# Mutating a nanobody against a bacterial DUF2764 family protein

Target sequence: MDKYIYFAAQLPLLVFDKEPALTINDFLEEGRKWLSDADYALLSAVSINSTEPTGNDPAALREFKLYEKMLRDELVLYRQSLKTRQEHKPRLFAPATLKEGNPLDVEKKLLQLRWYLLSELEFGHYSDIEFLVLYYLKLQILQRLQRFDREKGKEKFLTYTELAYEQD

Starting nanobody, numbered sequentially: EVQLVESGGRLVRTGGSLRLSCAASGSTSSIRMMGWFRQAPGKEREVVALIFTKTLETWHADFVKGRFTISRDNAKNTVYLQMNSLKPEDTAVYYCAAWRFGRARGYWGQGTQVTVSS

Folding the sequences together gives this model.
């Protein structure tokens, strides 16, 4: 049911790997004005960092958490295969993708997969609590990408500094 | 239960093109993602491309560099891999895969052989 049409209509479009026009704090502050107490409590507790199911998770959030656990389990298996030199048989993606670039580049690829799943789960949700939960998860992905880009720039800067220092 | 059947693998010359098909049947209504994987002799299985079933968003591995394109026919529960500018390195068994939920293991087809000759 599209309970929050007016709130959802105000939300800017989110684009993967672009700085959003809306901060998480702005989103939550505006959400408090529109959402019921129960829905706001649900929304504000949602975290991209948590995979533990709760009894009141909406169906889309529950499915996202199951996907996230599957992805994390595959990463554990992949990392174990590198230590033991055993072939990893991927369930979701191949180890060759994980070998490309530094760990921050791999994290960005994994966030893009999460973004695509969140977009898939949005199907049929336009202004209900499930839409808002998925939107909030996308905002959290964008926040992590901003931190990732800062860390990637720091790595490149330190590398250049090391090269210049050694040449001197 | 979901069954995946690949088809279209064959011998082609370097620089040639080939289209693989994967027909999904059975309890397919909640499949969220499908994809193509490949395994060459003596190498580990690797992801080639993924597609989400509702949004049709796609992801492609860097090593295909726009030579391969995954697509889906919504009406037929069929996923395709269009393979252009084929190289001998693309020689492999190509597998179709599908996922219903994050907790369950994916469904896998039996594979279709692609051989690229010089």
């Amino acid at each position: 049911m599209d309970k929050y049409i007016y709130f959802a209509a105000q939300l800017p479009l989110l684009v993967f790997d672009k700085e959003p026009a809306l901060t998480i704090n702005d989103f939550l502050e505006e959400g408090r004005k529109w959402l019921s107490d129960a829905d706001y409590a649900l929304l504000s507790a949602v975290s991209i960092n948590s995979t533990e199911p709760t009894g009141n998770d909406p169906a889309a959030l529950r499915e996202f958490k199951l996907y996230e656990k599957m992805l994390r389990d595959e990463l554990v298996l992949y990392r174990q295969s590198l230590k033991t030199r055993q072939e990893h048989k991927p369930r979701l993606f191949a180890p060759a993708t994980l070998k490309e670039g530094n760990p921050l580049d791999v994290e960005k690829k994994l966030l893009q997969l999460r973004w695509y799943l969140l977009s898939e789960l949005e199907f049929g949700h336009y202004s209900d609590i499930e839409f808002l939960v998925l939107y909030y998860l996308k905002l959290q992905i964008l926040q992590r990408l901003q931190r990732f880009d800062r860390e990637k720039g720091k790595e490149k800067f330190l590398t250049y500094t090391e090269l210049a220092y050694e040449q001197d | 239960e979901v069954q995946l059947v690949e088809s279209g693998g064959r011998l082609v010359r370097t620089g040639g093109s080939l289209r693989l098909s994967c027909a999904a049947s059975g309890s397919t209504s909640s499949i969220r993602m499908m994809g193509w994987f490949r395994q060459a002799p003596g190498k580990e299985r690797e992801v080639v491309a993924l597609i989400f079933t509702k949004t049709l968003e796609t992801w492609h591995a860097d090593f295909v560099k726009g030579r391969f394109t995954i697509s889906r026919d919504n009406a037929k529960n069929t996923v395709y891999l269009q393979m252009n500018s084929l190289k001998p390195e693309d020689t492999a068994v190509y597998y179709c895969a599908a996922w219903r939920f994050g907790r369950a293991r994916g469904y896998w087809g039996q594979g279709t052989q692609v051989t690229v000759s010089s």

All structures and outcomes here are computational predictions about the interface, not measurements.

## F52->Y, K54->R, R103->A

Problem: In the binder's CDR2, F52 rests against target Y116, L117 and E120, while K54 contacts target F123 and hydrogen-bonds through its backbone to target E120. CDR3's R103 grazes target L66. Predict how these mutations affect complex formation.

Solution: Complex formation is predicted to be strongly disfavoured. No reliable binding pose emerges, and no single mutation can be blamed. The starting design remains the current lead.

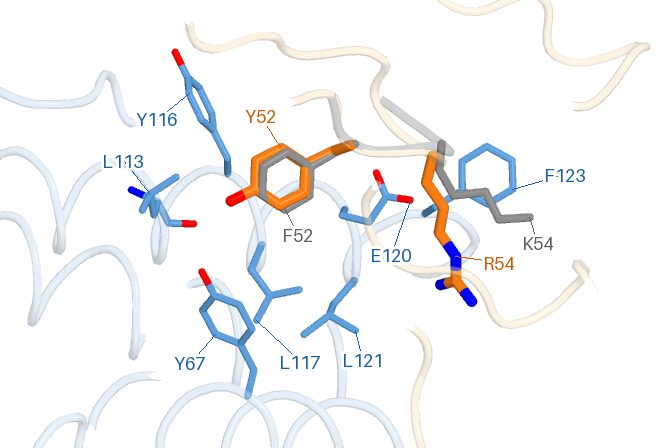
F52->Y and K54->R overlaid on the earlier pose, with old side chains gray, new ones orange, and target residues, including Y116, E120 and F123, blue. Only one of the repeated predictions is pictured each time, with dashes for its possible hydrogen bonds; the description keeps to bonds found in a majority of the models.

## T53->H, E57->W, W99->F

Problem: Binder T53 hydrogen-bonds to target E120, and binder E57 lies against target Y116. CDR3's W99 contacts target R91 and L92, hydrogen-bonding to R91's backbone. Should this be considered a gain-of-binding variant?

Solution: No, it is predicted to lose binding and is dropped. Its pose is uncertain, though phenylalanine's lack of a side-chain hydrogen-bond donor may contribute.

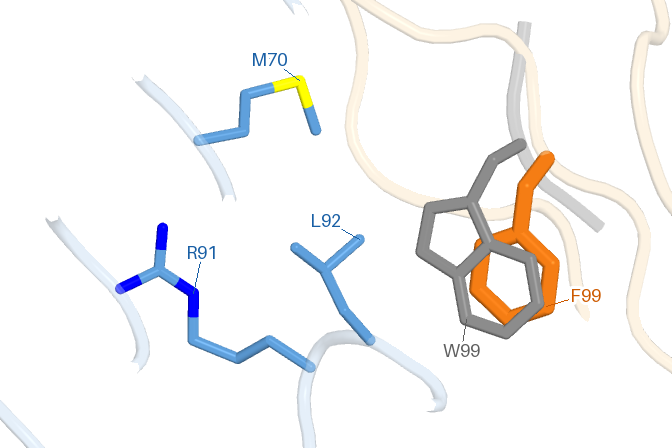
W99->F beside target M70, R91 and L92.

## G102->A

Problem: CDR3's G102 only brushes target L66. Could alanine give the binder a tighter hold?

Solution: No, a far looser hold is predicted, so glycine stays. With no dependable pose, contacts cannot explain why.

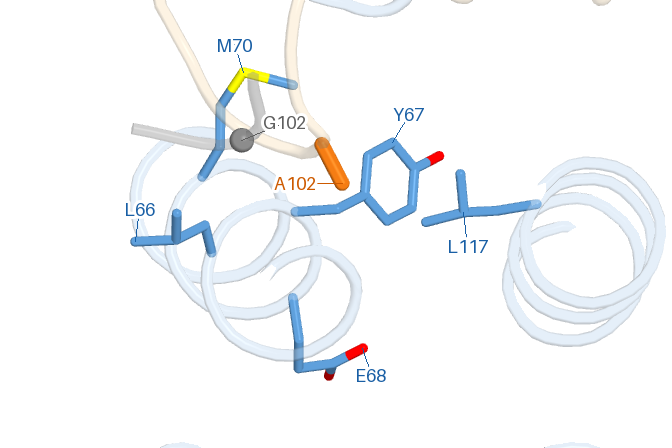
G102->A overlaid on the earlier pose near target L66, Y67 and M70.

## F52->R

Problem: Binder F52 sets its ring against Y116, L117 and E120 on a target helix. Predict the effect of arginine on complex formation.

Solution: Complex formation is predicted to be heavily disfavoured, and F52 stays. No convincing pose is found; a flexible, charged chain probably replaces the ring's hydrophobic packing poorly, even with an acid nearby.

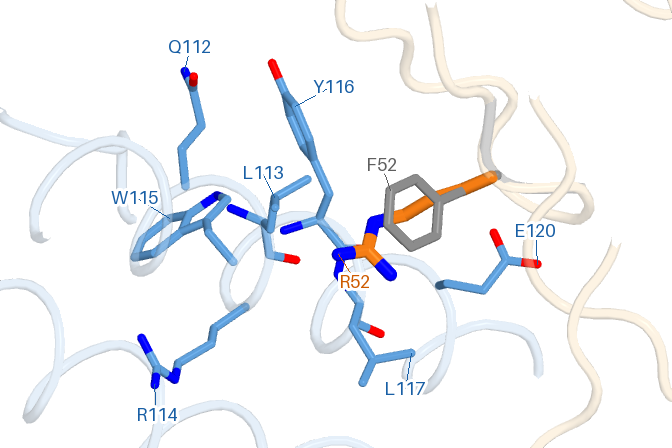
F52->R overlaid on the earlier pose near target Y116, L117 and E120.

## T53->P

Problem: CDR2's T53 hydrogen-bonds to target E120 through both backbone and side chain. Is T53->P a gain-of-binding variant?

Solution: No, a large loss of binding is predicted, and the current lead stands. The pose is unresolved, but proline has neither a backbone NH nor a hydroxyl, so it probably forfeits both bonds.

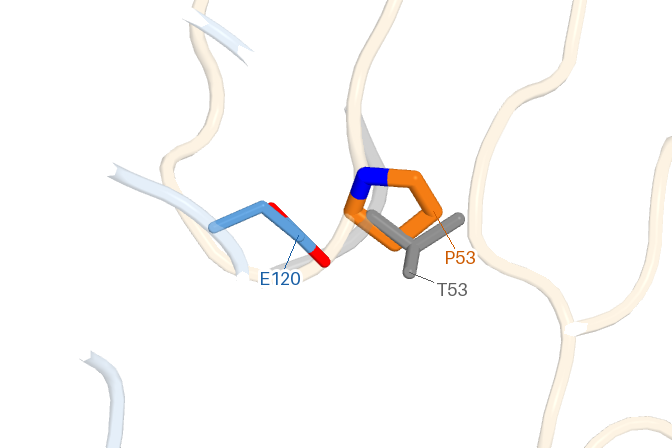
T53->P overlaid on the earlier pose near target E120.

## T58->M, W99->Y, A104->N

Problem: Binder T58 and A104 skim target Y116 and M70, respectively. Binder W99 sits against target R91 and L92, bonding to R91's backbone. Could these mutations tighten the hold?

Solution: Yes, a tighter hold is predicted, and this variant becomes the current lead. Binder Y99 gives up the hydrogen bond but nestles against target M70, L92 and F93, while binder M58 and N104 make only marginal contact. Elsewhere, binder E44 loses its salt bridge to target K99, and binder W59 leaves target T97. Tyrosine may fit the hydrophobic patch better, but its contribution is not isolated.

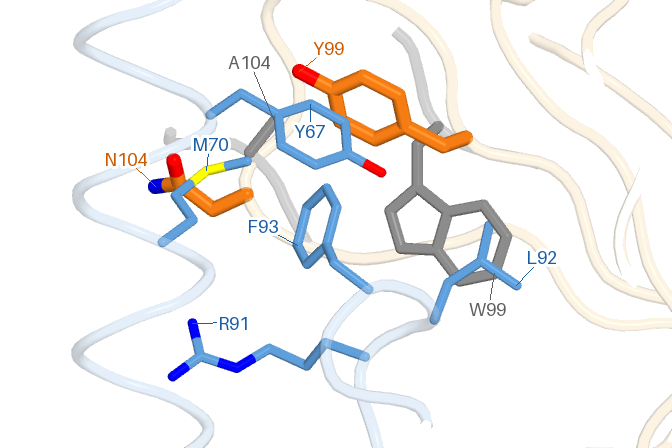
W99->Y and A104->N beside target M70, R91, L92 and F93.

## T53->P

Problem: In the current lead, binder T53 hydrogen-bonds to target E120 through its side chain only. Predict the effect of proline on complex formation.

Solution: Complex formation is predicted to be favoured, and P53 joins the current lead. It hardly touches target E120, so contacts do not explain the gain. With no backbone bond left to lose, proline may now cost less and usefully stiffen CDR2. The same mutation can thus have opposite effects in different backgrounds.

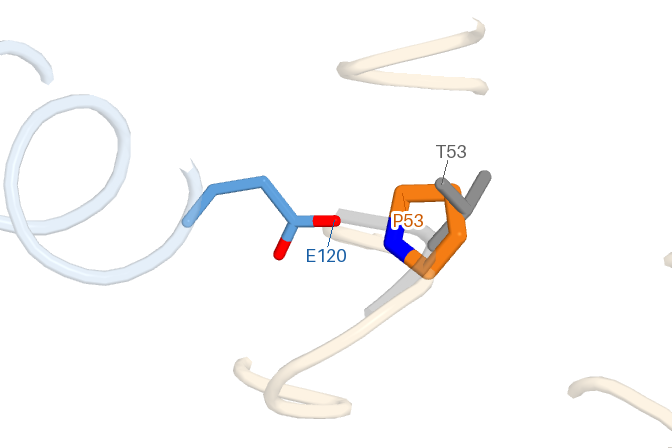
T53->P beside target E120.

## G102->A

Problem: Binder G102 still grazes target L66, in a CDR3 now carrying Y99 and N104. Should G102->A be considered a gain-of-binding variant?

Solution: No, predicted binding is about the same, and the current lead is kept. Binder A102 meets target E63, and binder F101 reaches target L92, without net benefit. The altered loop seems able to accommodate the methyl group.

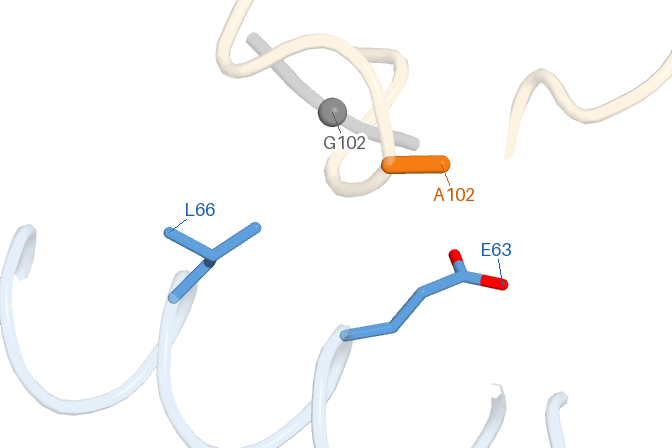
G102->A beside target E63 and L66.

## S30->G, R32->K, R105->K

Problem: In CDR1, S30 has no stable target contact, while R32 forms a salt bridge with target E63 and touches target L121. CDR3's R105 brushes target R91. Could these mutations give a tighter hold?

Solution: No, a looser hold is expected, and the variant is set aside. Binder K32 lies against target E120 and L121 without the salt bridge. Binder G30 and K105 make no lasting contact, though binder L50 gains one with target L113. Losing the bridge is a plausible cause: lysine keeps arginine's charge but not its reach or geometry.

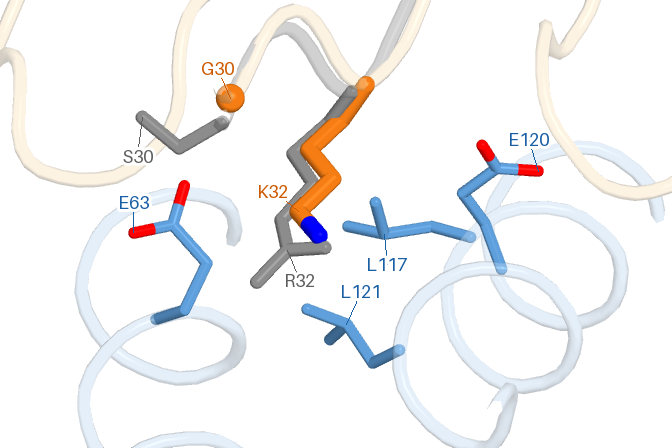
R32->K and S30->G with target E63, E120 and L121.

## P53->T, M58->P, Y99->F

Problem: Binder P53 and M58 lightly touch target E120 and Y116, respectively, and binder Y99 presses against target M70 and L92. Predict the outcome for complex formation.

Solution: Complex formation is predicted to be strongly disfavoured, so none is kept. Binder T53 regains its hydrogen bond to target E120, and binder P58 still skims target Y116. Binder F99 contacts target L92 and F93 but not M70, and binder M33 loses target L92. Proline may distort the backbone at 58, or removing tyrosine's hydroxyl may shift the packing.

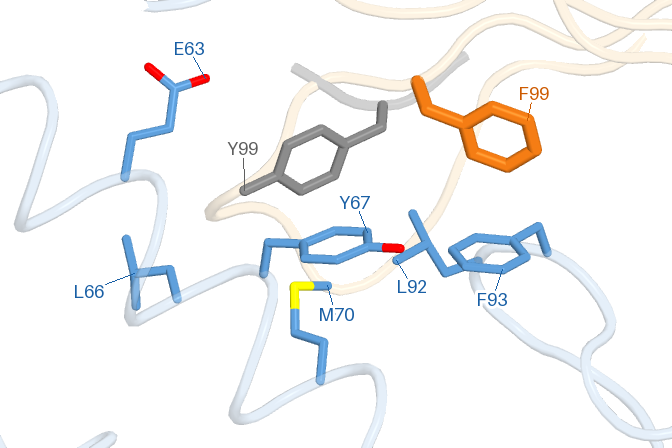
Y99->F beside target M70, L92 and F93.

## E57->I, G102->A, G106->S

Problem: CDR2's E57 leans on target Y116, while CDR3's G102 and G106 graze target L66 and R91, respectively. Is this a gain-of-binding variant?

Solution: Yes, it is predicted to gain binding and becomes the current lead. Binder I57 keeps the contact with target Y116, whose ring may prefer a nonpolar neighbour. Binder A102 touches target E63 and hydrogen-bonds to it through the backbone, while binder S106 stays peripheral. Binder R45 and Y99 gain bonds to the backbones of target P90 and R91, respectively, although binder M33 loses target L92. Since G102->A alone was neutral, the gain probably needs at least one of its companions.

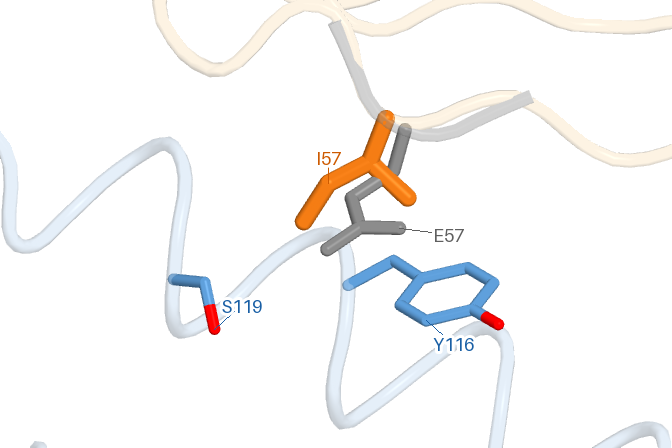
E57->I beside target Y116 and S119.

## T55->E

Problem: CDR2's T55 touches target S119 and hydrogen-bonds to target E120 through backbone and side chain. Could glutamate tighten the hold?

Solution: No, the modelled hold is far looser, and T55 stays. No trustworthy pose results; glutamate likely removes a hydrogen-bond donor and sets a negative charge against target E120.

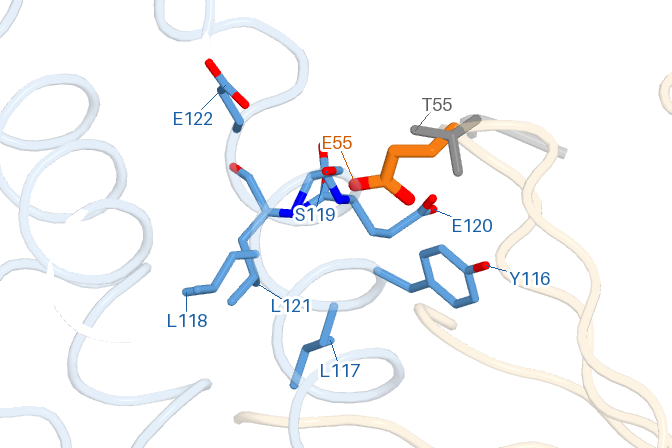
T55->E overlaid on the earlier pose near target S119 and E120.

## F52->I, F101->L, R105->Y

Problem: Binder F52 covers target Y116, L117 and E120, binder F101 contacts target Y67, M70 and L117, and binder R105 skims target M70. Predict the effect on complex formation.

Solution: Complex formation is predicted to be greatly disfavoured, and the variant is discarded. Its pose is uncertain. Two smaller aliphatic side chains may fill the rings' space poorly, though the mutations cannot be judged separately.

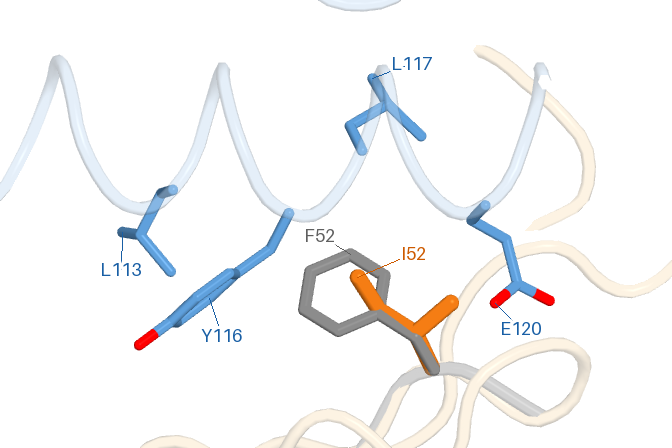
F52->I overlaid on the earlier pose near target Y116, L117 and E120.

## F52->R

Problem: Binder F52 still meets target Y116, L117 and E120, in a CDR2 now carrying P53 and I57. Is F52->R a gain-of-binding variant here?

Solution: No, predicted binding again falls sharply, and the current lead stands. No reliable pose appears. Failure in both backgrounds suggests that arginine is mismatched to the patch itself.

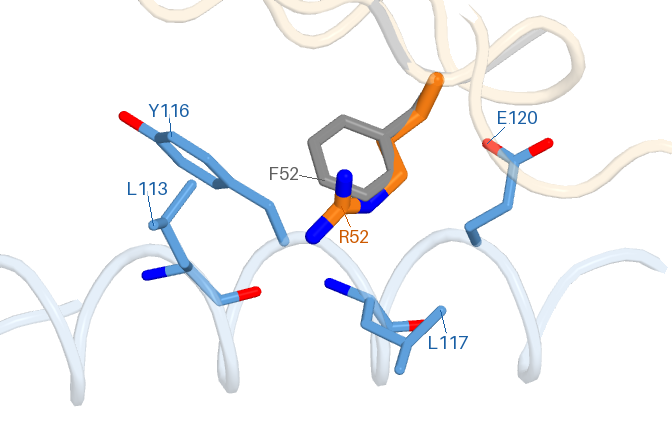
F52->R overlaid on the earlier pose near target L113, Y116, L117 and E120.

## R32->A, F52->Y, F101->Y

Problem: Binder R32 bridges to target E63 and touches target E120 and L121. Binder F52 and F101 share target L117, with F52 also on target Y116 and E120, and F101 on target Y67 and M70. Could these mutations strengthen the hold?

Solution: No, a much looser hold is predicted, and none is adopted. The pose is unresolved. Alanine cannot form the salt bridge, and the added hydroxyls may be hard to bury; either could matter.

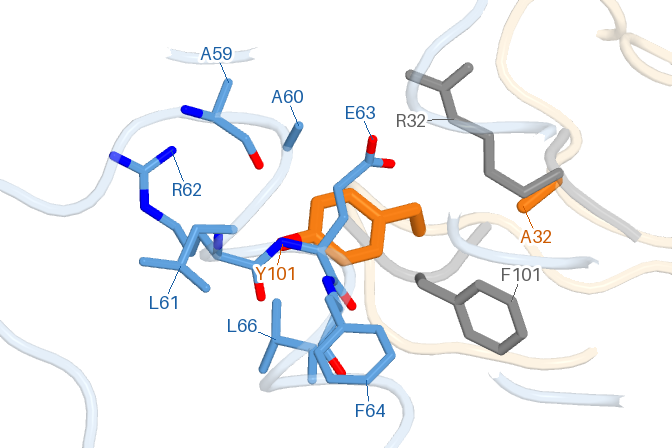
F101->Y and R32->A overlaid on the earlier pose near target E63 and L66.

## F52->E

Problem: Binder F52 lies along target Y116, L117 and E120. Predict the effect of glutamate on complex formation.

Solution: Complex formation is predicted to be strongly disfavoured, so F52 remains. No credible pose is found. Like arginine, glutamate probably sacrifices the ring's packing, and it may also repel target E120.

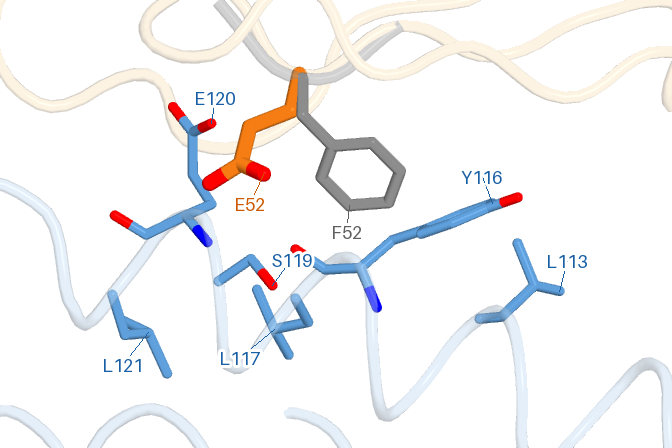
F52->E overlaid on the earlier pose near target Y116, L117 and E120.

## The resulting design

The best design carries T53->P, E57->I, T58->M, W99->Y, G102->A, A104->N and G106->S. It is predicted to bind far better than the start, with a confidently modelled interface.

Final sequence: EVQLVESGGRLVRTGGSLRLSCAASGSTSSIRMMGWFRQAPGKEREVVALIFPKTLIMWHADFVKGRFTISRDNAKNTVYLQMNSLKPEDTAVYYCAAYRFARNRSYWGQGTQVTVSS

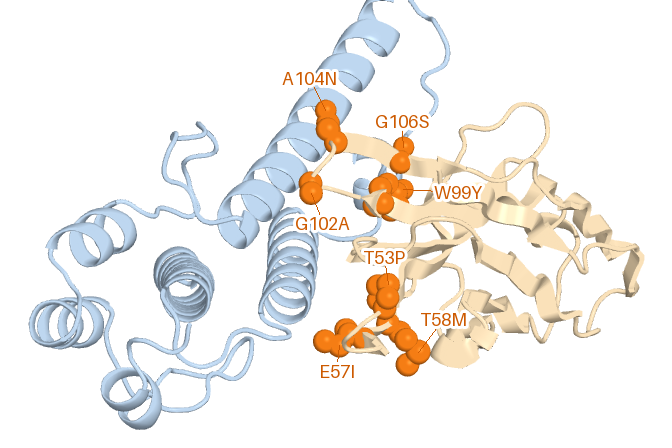
The final complex, with the target pale blue, the binder pale orange and the mutated side chains as orange spheres.

## What this target wants from a binder

Along the target helix bearing Y116, L117 and E120, the predictions favour phenylalanine at binder position 52, with binder T55's hydroxyl and the backbones of binder K54 and T55 bonding to target E120. Binder I57 and W59 add hydrophobic cover over target Y116.

In CDR3, they favour aromatic side chains: Y99 against target M70, R91 and L92, and F101 against target Y67, M70 and L117. Binder R32 supplies a salt bridge to target E63. These preferences are less certain because they come from combined mutations. Framework residues also contribute, with F37, R45 and V47 on the target loop from P90 to F93, and D62 pairing with target K109.

The predictions argue against replacing binder F52, especially with a charged residue, against glutamate at 55 and, more tentatively, against shortening R32 or placing phenylalanine at 99. Binder P53 and A102 depend on context: each is strongly disfavoured in the starting design, yet both belong to the best one.